The target is the RNA polymerase alpha subunit C-terminal domain-containing protein from the Terrabacteria group: MTEANSGHPFPPGMSRPALQALEVAGITSLEDIARHSEAELLKLHGFGPKSIRILRPALEQIGLAFAESGKKR

The starting antibody Fv, numbered sequentially along each chain: VH: QVQLVQSGAEVKKPGASVKVSCKASGYTFLLDSIEWVRQAPRQGLEWMGEILIGINVTRLNQKFKDRVTMTRDTSTSTVYMELSSLRSEDTAVYYCARENSTDVIDYWGQGTLVTVSS VL: DIVMTQTPLSLSVTPGQPASISCRSSQSVLYGSGTNYLYWYLHKPGQPPQLLIYEASNRASGVPDRFSGSGSGTDFTLKISRVEAEDVGVYYCMQGLEVPFTFGGGTKVEIK

Co-folded model of the target and the binder:
Amino acid sequence: MTEANSGHPFPPGMSRPALQALEVAGITSLEDIARHSEAELLKLHGFGPKSIRILRPALEQIGLAFAESGKKR
Amino acid sequence: QVQLVQSGAEVKKPGASVKVSCKASGYTFLLDSIEWVRQAPRQGLEWMGEILIGINVTRLNQKFKDRVTMTRDTSTSTVYMELSSLRSEDTAVYYCARENSTDVIDYWGQGTLVTVSS
Amino acid sequence: DIVMTQTPLSLSVTPGQPASISCRSSQSVLYGSGTNYLYWYLHKPGQPPQLLIYEASNRASGVPDRFSGSGSGTDFTLKISRVEAEDVGVYYCMQGLEVPFTFGGGTKVEIK
Repeated sequence: MTEANSGHPFPPGMSRPALQALEVAGITSLEDIARHSEAELLKLHGFGPKSIRILRPALEQIGLAFAESGKKR
Repeated sequence: QVQLVQSGAEVKKPGASVKVSCKASGYTFLLDSIEWVRQAPRQGLEWMGEILIGINVTRLNQKFKDRVTMTRDTSTSTVYMELSSLRSEDTAVYYCARENSTDVIDYWGQGTLVTVSS
Repeated sequence: DIVMTQTPLSLSVTPGQPASISCRSSQSVLYGSGTNYLYWYLHKPGQPPQLLIYEASNRASGVPDRFSGSGSGTDFTLKISRVEAEDVGVYYCMQGLEVPFTFGGGTKVEIK
């Protein structure tokens, strides 16, 4: 059973537009990020390749990864 | 007023190391990244790697992976790029450049000439 | 790695005449919500590279409107409507979609 938690916060360096896009999408933690693929997140306005380059190492540090394209986790 | 000021020219022998500094001002240092790009004589521009300042993570061009170290000092808003095991083909002008949070490399330092000669 | 191919290698242009530079990428740089991660830089002698165009078609701050960028996906063009003496230098396209960021081989622009 996975424990419910507020999750790990987003790392520094995320742009304001990217953070706003995530908030609108209901994505509030690194665990939430991991439920989405890179391609899916890049469709969000304001969310560019640098957001992916920041989030990927942050996910890896807690043992997570982006979902595979076309799936949520 | 974004400014990137680099350390001065260096002359080195093969096998030595060089450490180039890049001092940033005029923007929020922790929110952006610093990219390193070099240009050898009569060659084009070549990306060497980046440091994501806020999370202190580097991404390196595989060509340089074993020879490049990038570090940051947040108290002085300065990044450092160290290239080791220098060869004559490492003679180049080395630039630091800021990539802002919206994926644009918009401001460049003045460049640092590194000459490697026997 | 995404390979960027520029043509021509050099241009010799009469002042006041137009110039056009082509850049092709080995794979599409159109991504996300429809953004082309394609950039143009001018490297003038004795100066660092200067950003001209970001995201294929947007002029950077302070860049004259005689510079325009166009294209999408894998084929891009930089146009200078009327070349001036201050436009001399080497022009580079760059993809900023994925690391390693890669540059085209450059196009040297000279005045006749």

All structures and binding outcomes here are computed, and none has been tested experimentally.

## Variant 1

Can light F101E be regarded as beneficial for engaging the target?

No, it is predicted to be strongly detrimental. The CDR-L3 phenylalanine rests against target R53. Glutamate could in principle pair with that arginine, yet the variant has no reliable pose, suggesting that the ring matters more here than an opposite charge.

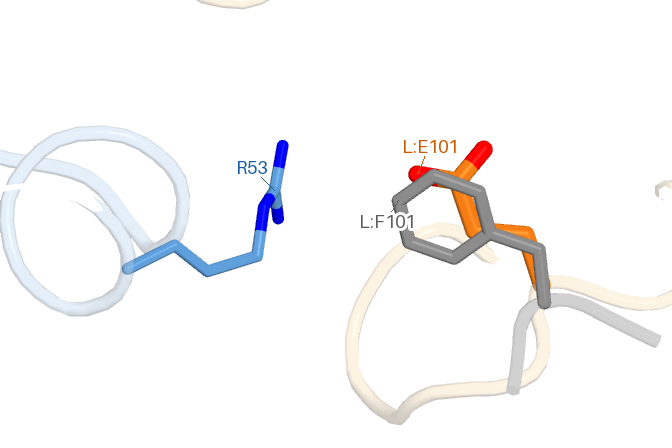
Light F101E beside target R53, with the old side chain gray, the new one orange and the target blue. Here and below, any dashes link polar atoms that lie close in one sampled model; the text counts only contacts that most of the models share.

## Variant 2

Would heavy V57D + light G32R be worth keeping?

No, predicted binding declines sharply. Heavy V57 makes a nonpolar contact with target P57, while light G32 only grazes target L42 and K43. Both substitutions bring charge near nonpolar groups, but the resulting pose is uncertain and their effects cannot be separated.

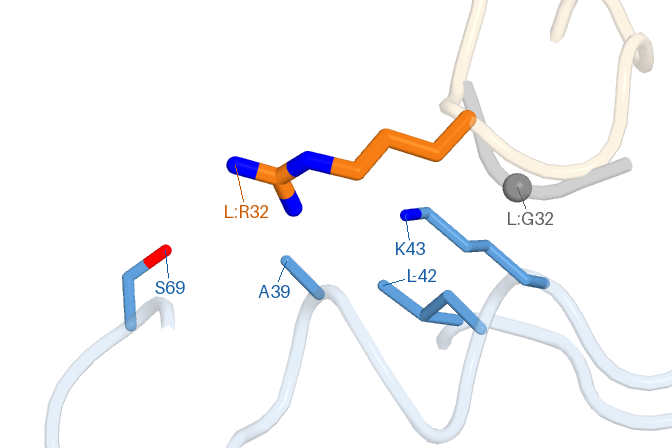
Light G32R, overlaid on the earlier pose, near target L42 and K43.

## Variant 3

How does heavy S101F fare against the running best?

It fares far worse in the prediction. The small CDR-H3 serine sits against S15 in a target loop. A phenyl ring may crowd that spot, though no dependable pose confirms this.

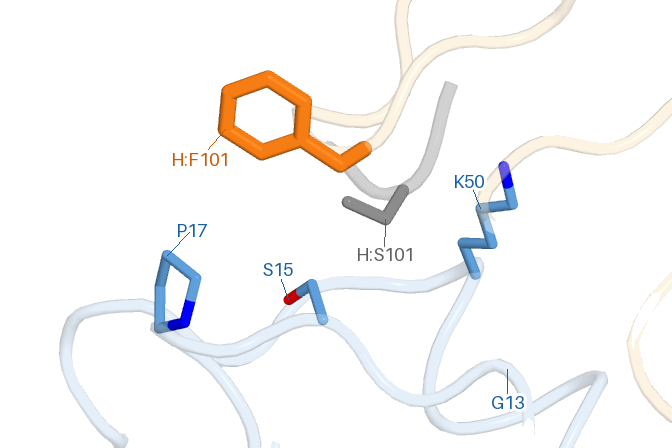
Heavy S101F with target G13, S15, P17 and K50.

## Variant 4

Can heavy L52W be considered beneficial?

No, it is very detrimental to modelled binding. The CDR-H2 leucine lies against R53 and I54 on a target helix. Tryptophan is also hydrophobic but perhaps too bulky, and its contacts remain unresolved.

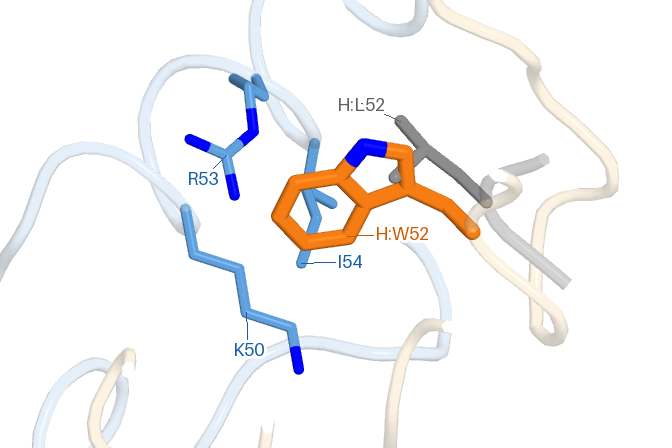
Heavy L52W with target K50, R53 and I54.

## Variant 5

If light F101W were adopted, would it be worth keeping?

No, computed binding falls steeply. Phenylalanine's contact with target R53 gives way to an uncertain pose. Since glutamate also loses here, the position seems to need a ring of the proper size.

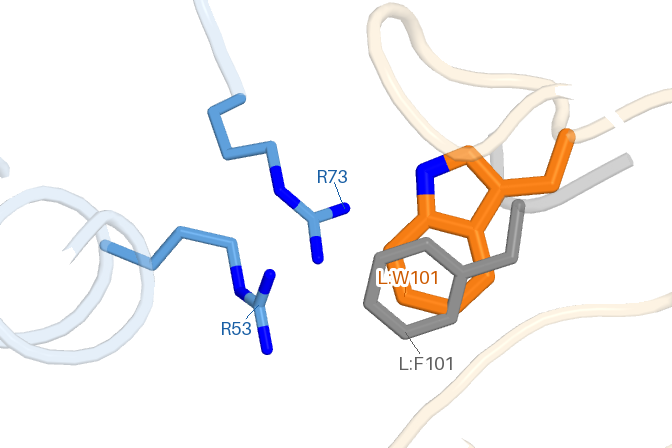
Light F101W with target R53 and R73.

## Variant 6

How does heavy D103I compare with the running best?

It is predicted to fare much worse. The aspartate nestles against target G48, P49 and K50 and hydrogen-bonds to the K50 backbone. Isoleucine's side chain cannot make that bond, which may explain why no convincing pose emerges.

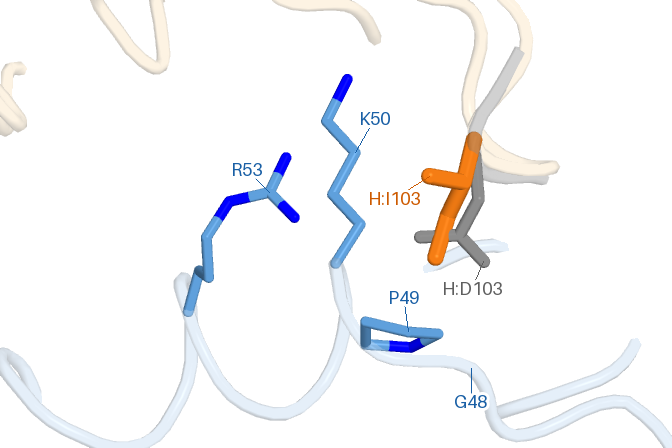
Heavy D103I, overlaid on the earlier pose, near target G48, P49 and K50.

## Variant 7

Is heavy E50R beneficial for engaging the target?

No, it is expected to be detrimental. The glutamate forms a salt bridge with target R53. Arginine presumably turns that attraction into repulsion, although its placement is uncertain.

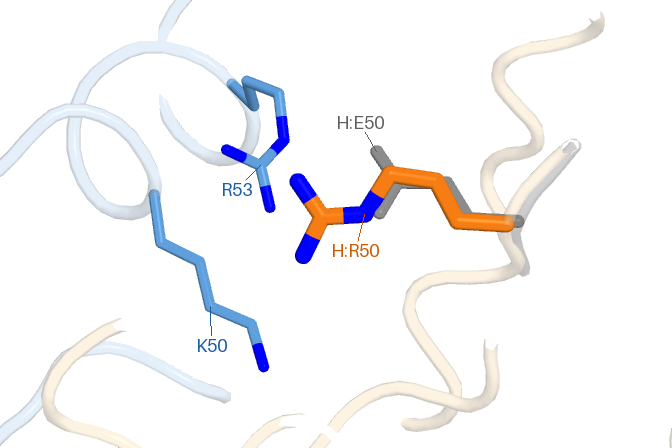
Heavy E50R, overlaid on the earlier pose, near target K50 and R53.

## Variant 8

Would light Y37L be worth adopting?

No, predicted binding declines. The CDR-L1 tyrosine leans on target P49, and aromatic rings generally pair well with proline. Leucine may cover it less well, but the new contacts cannot be assigned.

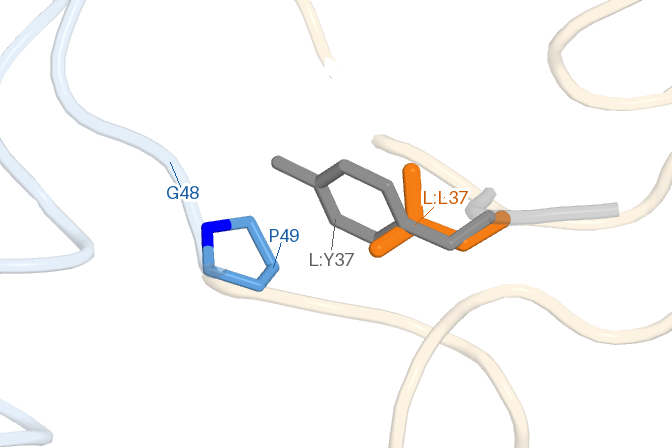
Light Y37L with target G48 and P49.

## Variant 9

How does heavy N100T fare against the running best, still the starting design?

It fares far better in the prediction and becomes the running best. Asparagine and threonine both hydrogen-bond to target K50 through their backbone, so the contacts do not explain the gain. Threonine's branching close to the backbone may help hold CDR-H3 in a suitable shape.

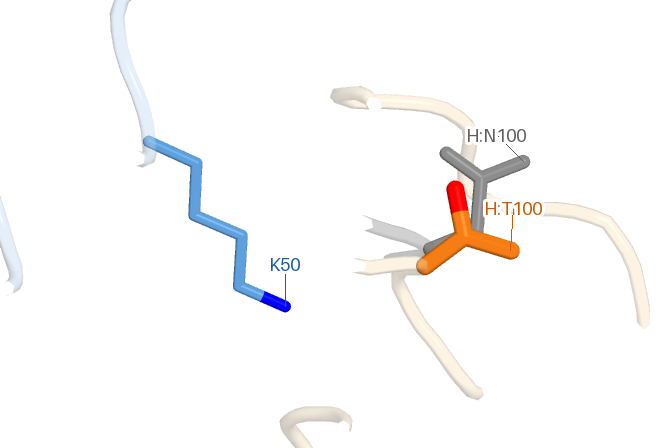
Heavy N100T beside target K50.

## Variant 10

Can heavy S101K + light S33A be regarded as beneficial?

No, the pair is predicted to be highly detrimental. Lysine extends heavy S101's contact with target S15 to G13 and M14. Light S33 only brushes target L42, K43 and H45 in the running best, whereas alanine makes a backbone-to-backbone hydrogen bond with L42. These added contacts do not explain the loss. A positive charge near target K50 may be costly, but neither substitution is tested alone.

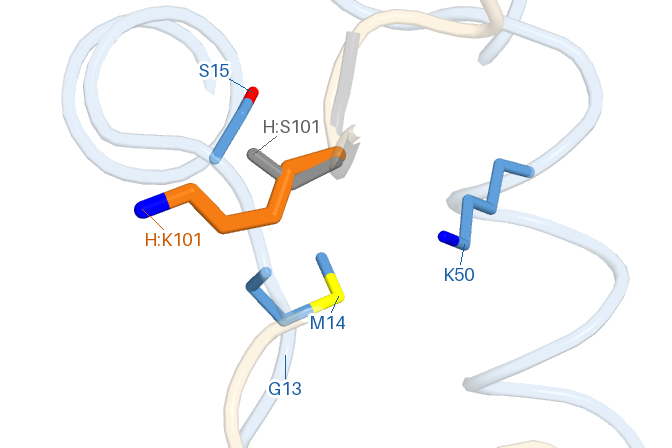
Heavy S101K with target G13, M14, S15 and K50.

## Variant 11

If heavy I55L + light F101S were adopted, would the pair be worth keeping?

No, modelled binding drops greatly, with no trustworthy pose. Heavy I55 fits against nonpolar target P12, I54 and P57, which leucine's different branching could disturb. Serine removes light F101's ring from target R53, echoing earlier losses there, though either substitution could be responsible.

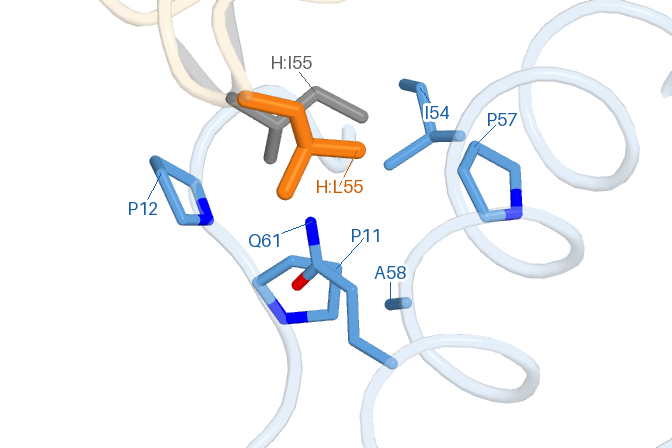
Heavy I55L with target P11, P12, I54 and P57.

## Variant 12

How does heavy E99I fare relative to the running best?

Its predicted binding is far worse. The glutamate lies along target K50, hydrogen-bonds to it through the backbone and forms a salt bridge with target R53. Isoleucine leaves the pose in doubt, plausibly because that charge pairing is gone.

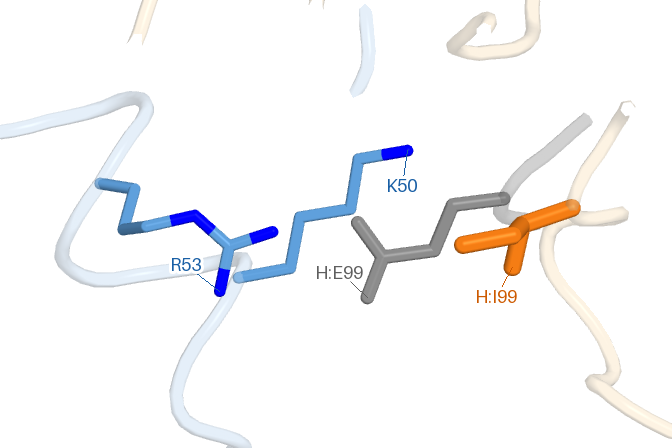
Heavy E99I, overlaid on the earlier pose, near target K50 and R53.

## Variant 13

Can heavy T100D be counted as beneficial?

No, it is computed to be severely detrimental. The backbone hydrogen bond to target K50 persists, and heavy I55 even gains contact with target P11, so the contacts leave the loss unexplained. Aspartate resembles the original asparagine in shape, and both may support the loop less well than threonine.

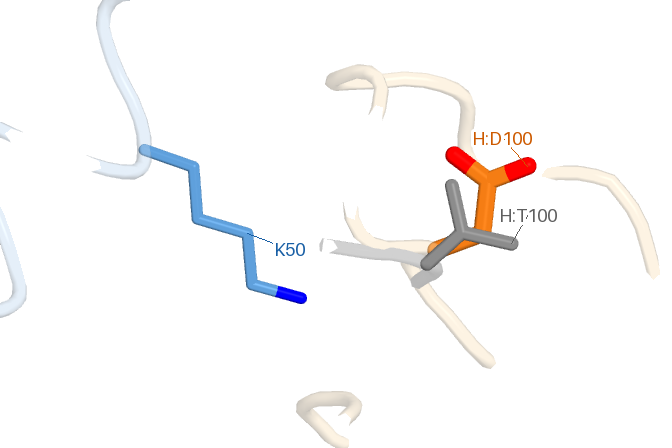
Heavy T100D beside target K50.

## Variant 14

Would heavy R59I + light L97I be worth keeping?

Yes, predicted binding improves, and both join heavy N100T in the running best. Heavy R59 holds a positive charge near target R56, whereas the uncharged isoleucine settles against target R53. Light position 97 only skims target P49 before and after. Relief of repulsion is a plausible reason, but the gain belongs to the pair.

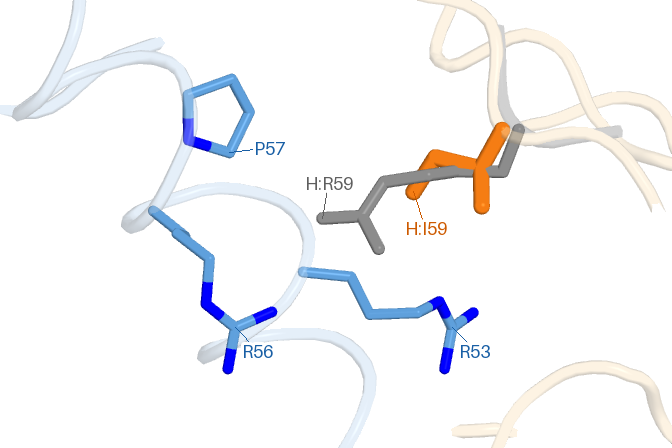
Heavy R59I with target R53, R56 and P57.

## Variant 15

How does heavy I59W + heavy D103K compare with the running best?

It is predicted to fare far worse and lacks a reliable pose. Tryptophan adds bulk where heavy I59 meets target R53. Lysine reverses the charge of heavy D103, which touches target G48 and K50 and hydrogen-bonds to the K50 backbone. Crowding, repulsion or the loss of that bond could each contribute.

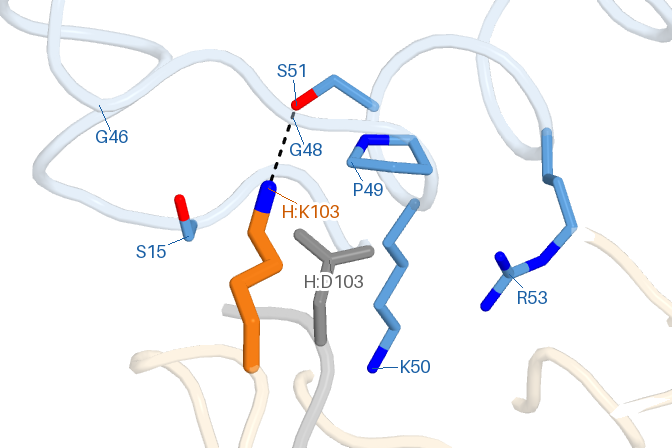
Heavy D103K with target G48, P49, K50 and R53.

## Variant 16

Can light Y31T be regarded as beneficial?

Yes, it is predicted to be beneficial and is carried forward. Both side chains contact target L42, while elsewhere heavy I55 loses its contact with target P57. Neither observation explains the gain, though the smaller threonine may sit more easily beside L42.

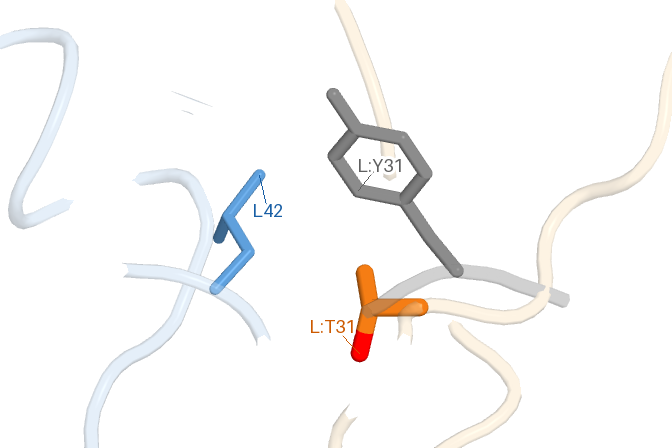
Light Y31T beside target L42.

## What the target favors

The best design overall carries heavy N100T + heavy R59I + light L97I + light Y31T. It has a confidently modelled interface and is predicted to bind far better than the start: VH: QVQLVQSGAEVKKPGASVKVSCKASGYTFLLDSIEWVRQAPRQGLEWMGEILIGINVTILNQKFKDRVTMTRDTSTSTVYMELSSLRSEDTAVYYCARETSTDVIDYWGQGTLVTVSS VL: DIVMTQTPLSLSVTPGQPASISCRSSQSVLTGSGTNYLYWYLHKPGQPPQLLIYEASNRASGVPDRFSGSGSGTDFTLKISRVEAEDVGVYYCMQGIEVPFTFGGGTKVEIK

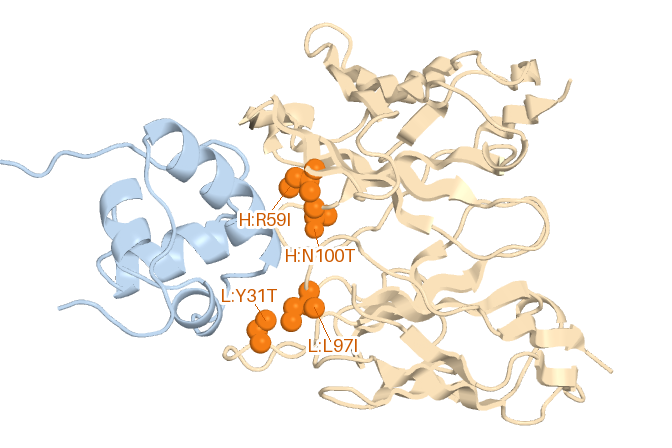
The final complex, with the target pale blue, the binder pale orange and the side chains that differ from the start as orange spheres.

The predictions favor a binder organized around target K50 and R53. Acidic heavy E50 and E99 pair with R53, while heavy S33, heavy D103 and the backbones of heavy E99 and T100 hydrogen-bond to K50. Threonine is preferred to asparagine or aspartate at heavy 100.

Around this center, they favor moderately sized nonpolar side chains: heavy L52, I55 and V57 over target P12, I54 and P57, and heavy I59 with light V99 and F101 against R53. They also favor tyrosine at light 37 against target P49, threonine at light 31 against L42, and a small serine at heavy 101 against S15.

The modelled outcomes argue against removing or reversing the acidic side chains, enlarging heavy L52 or S101, and replacing light F101. Positive charge near target K50, R53 and R56 also looks unfavorable, although much of that evidence comes from paired substitutions.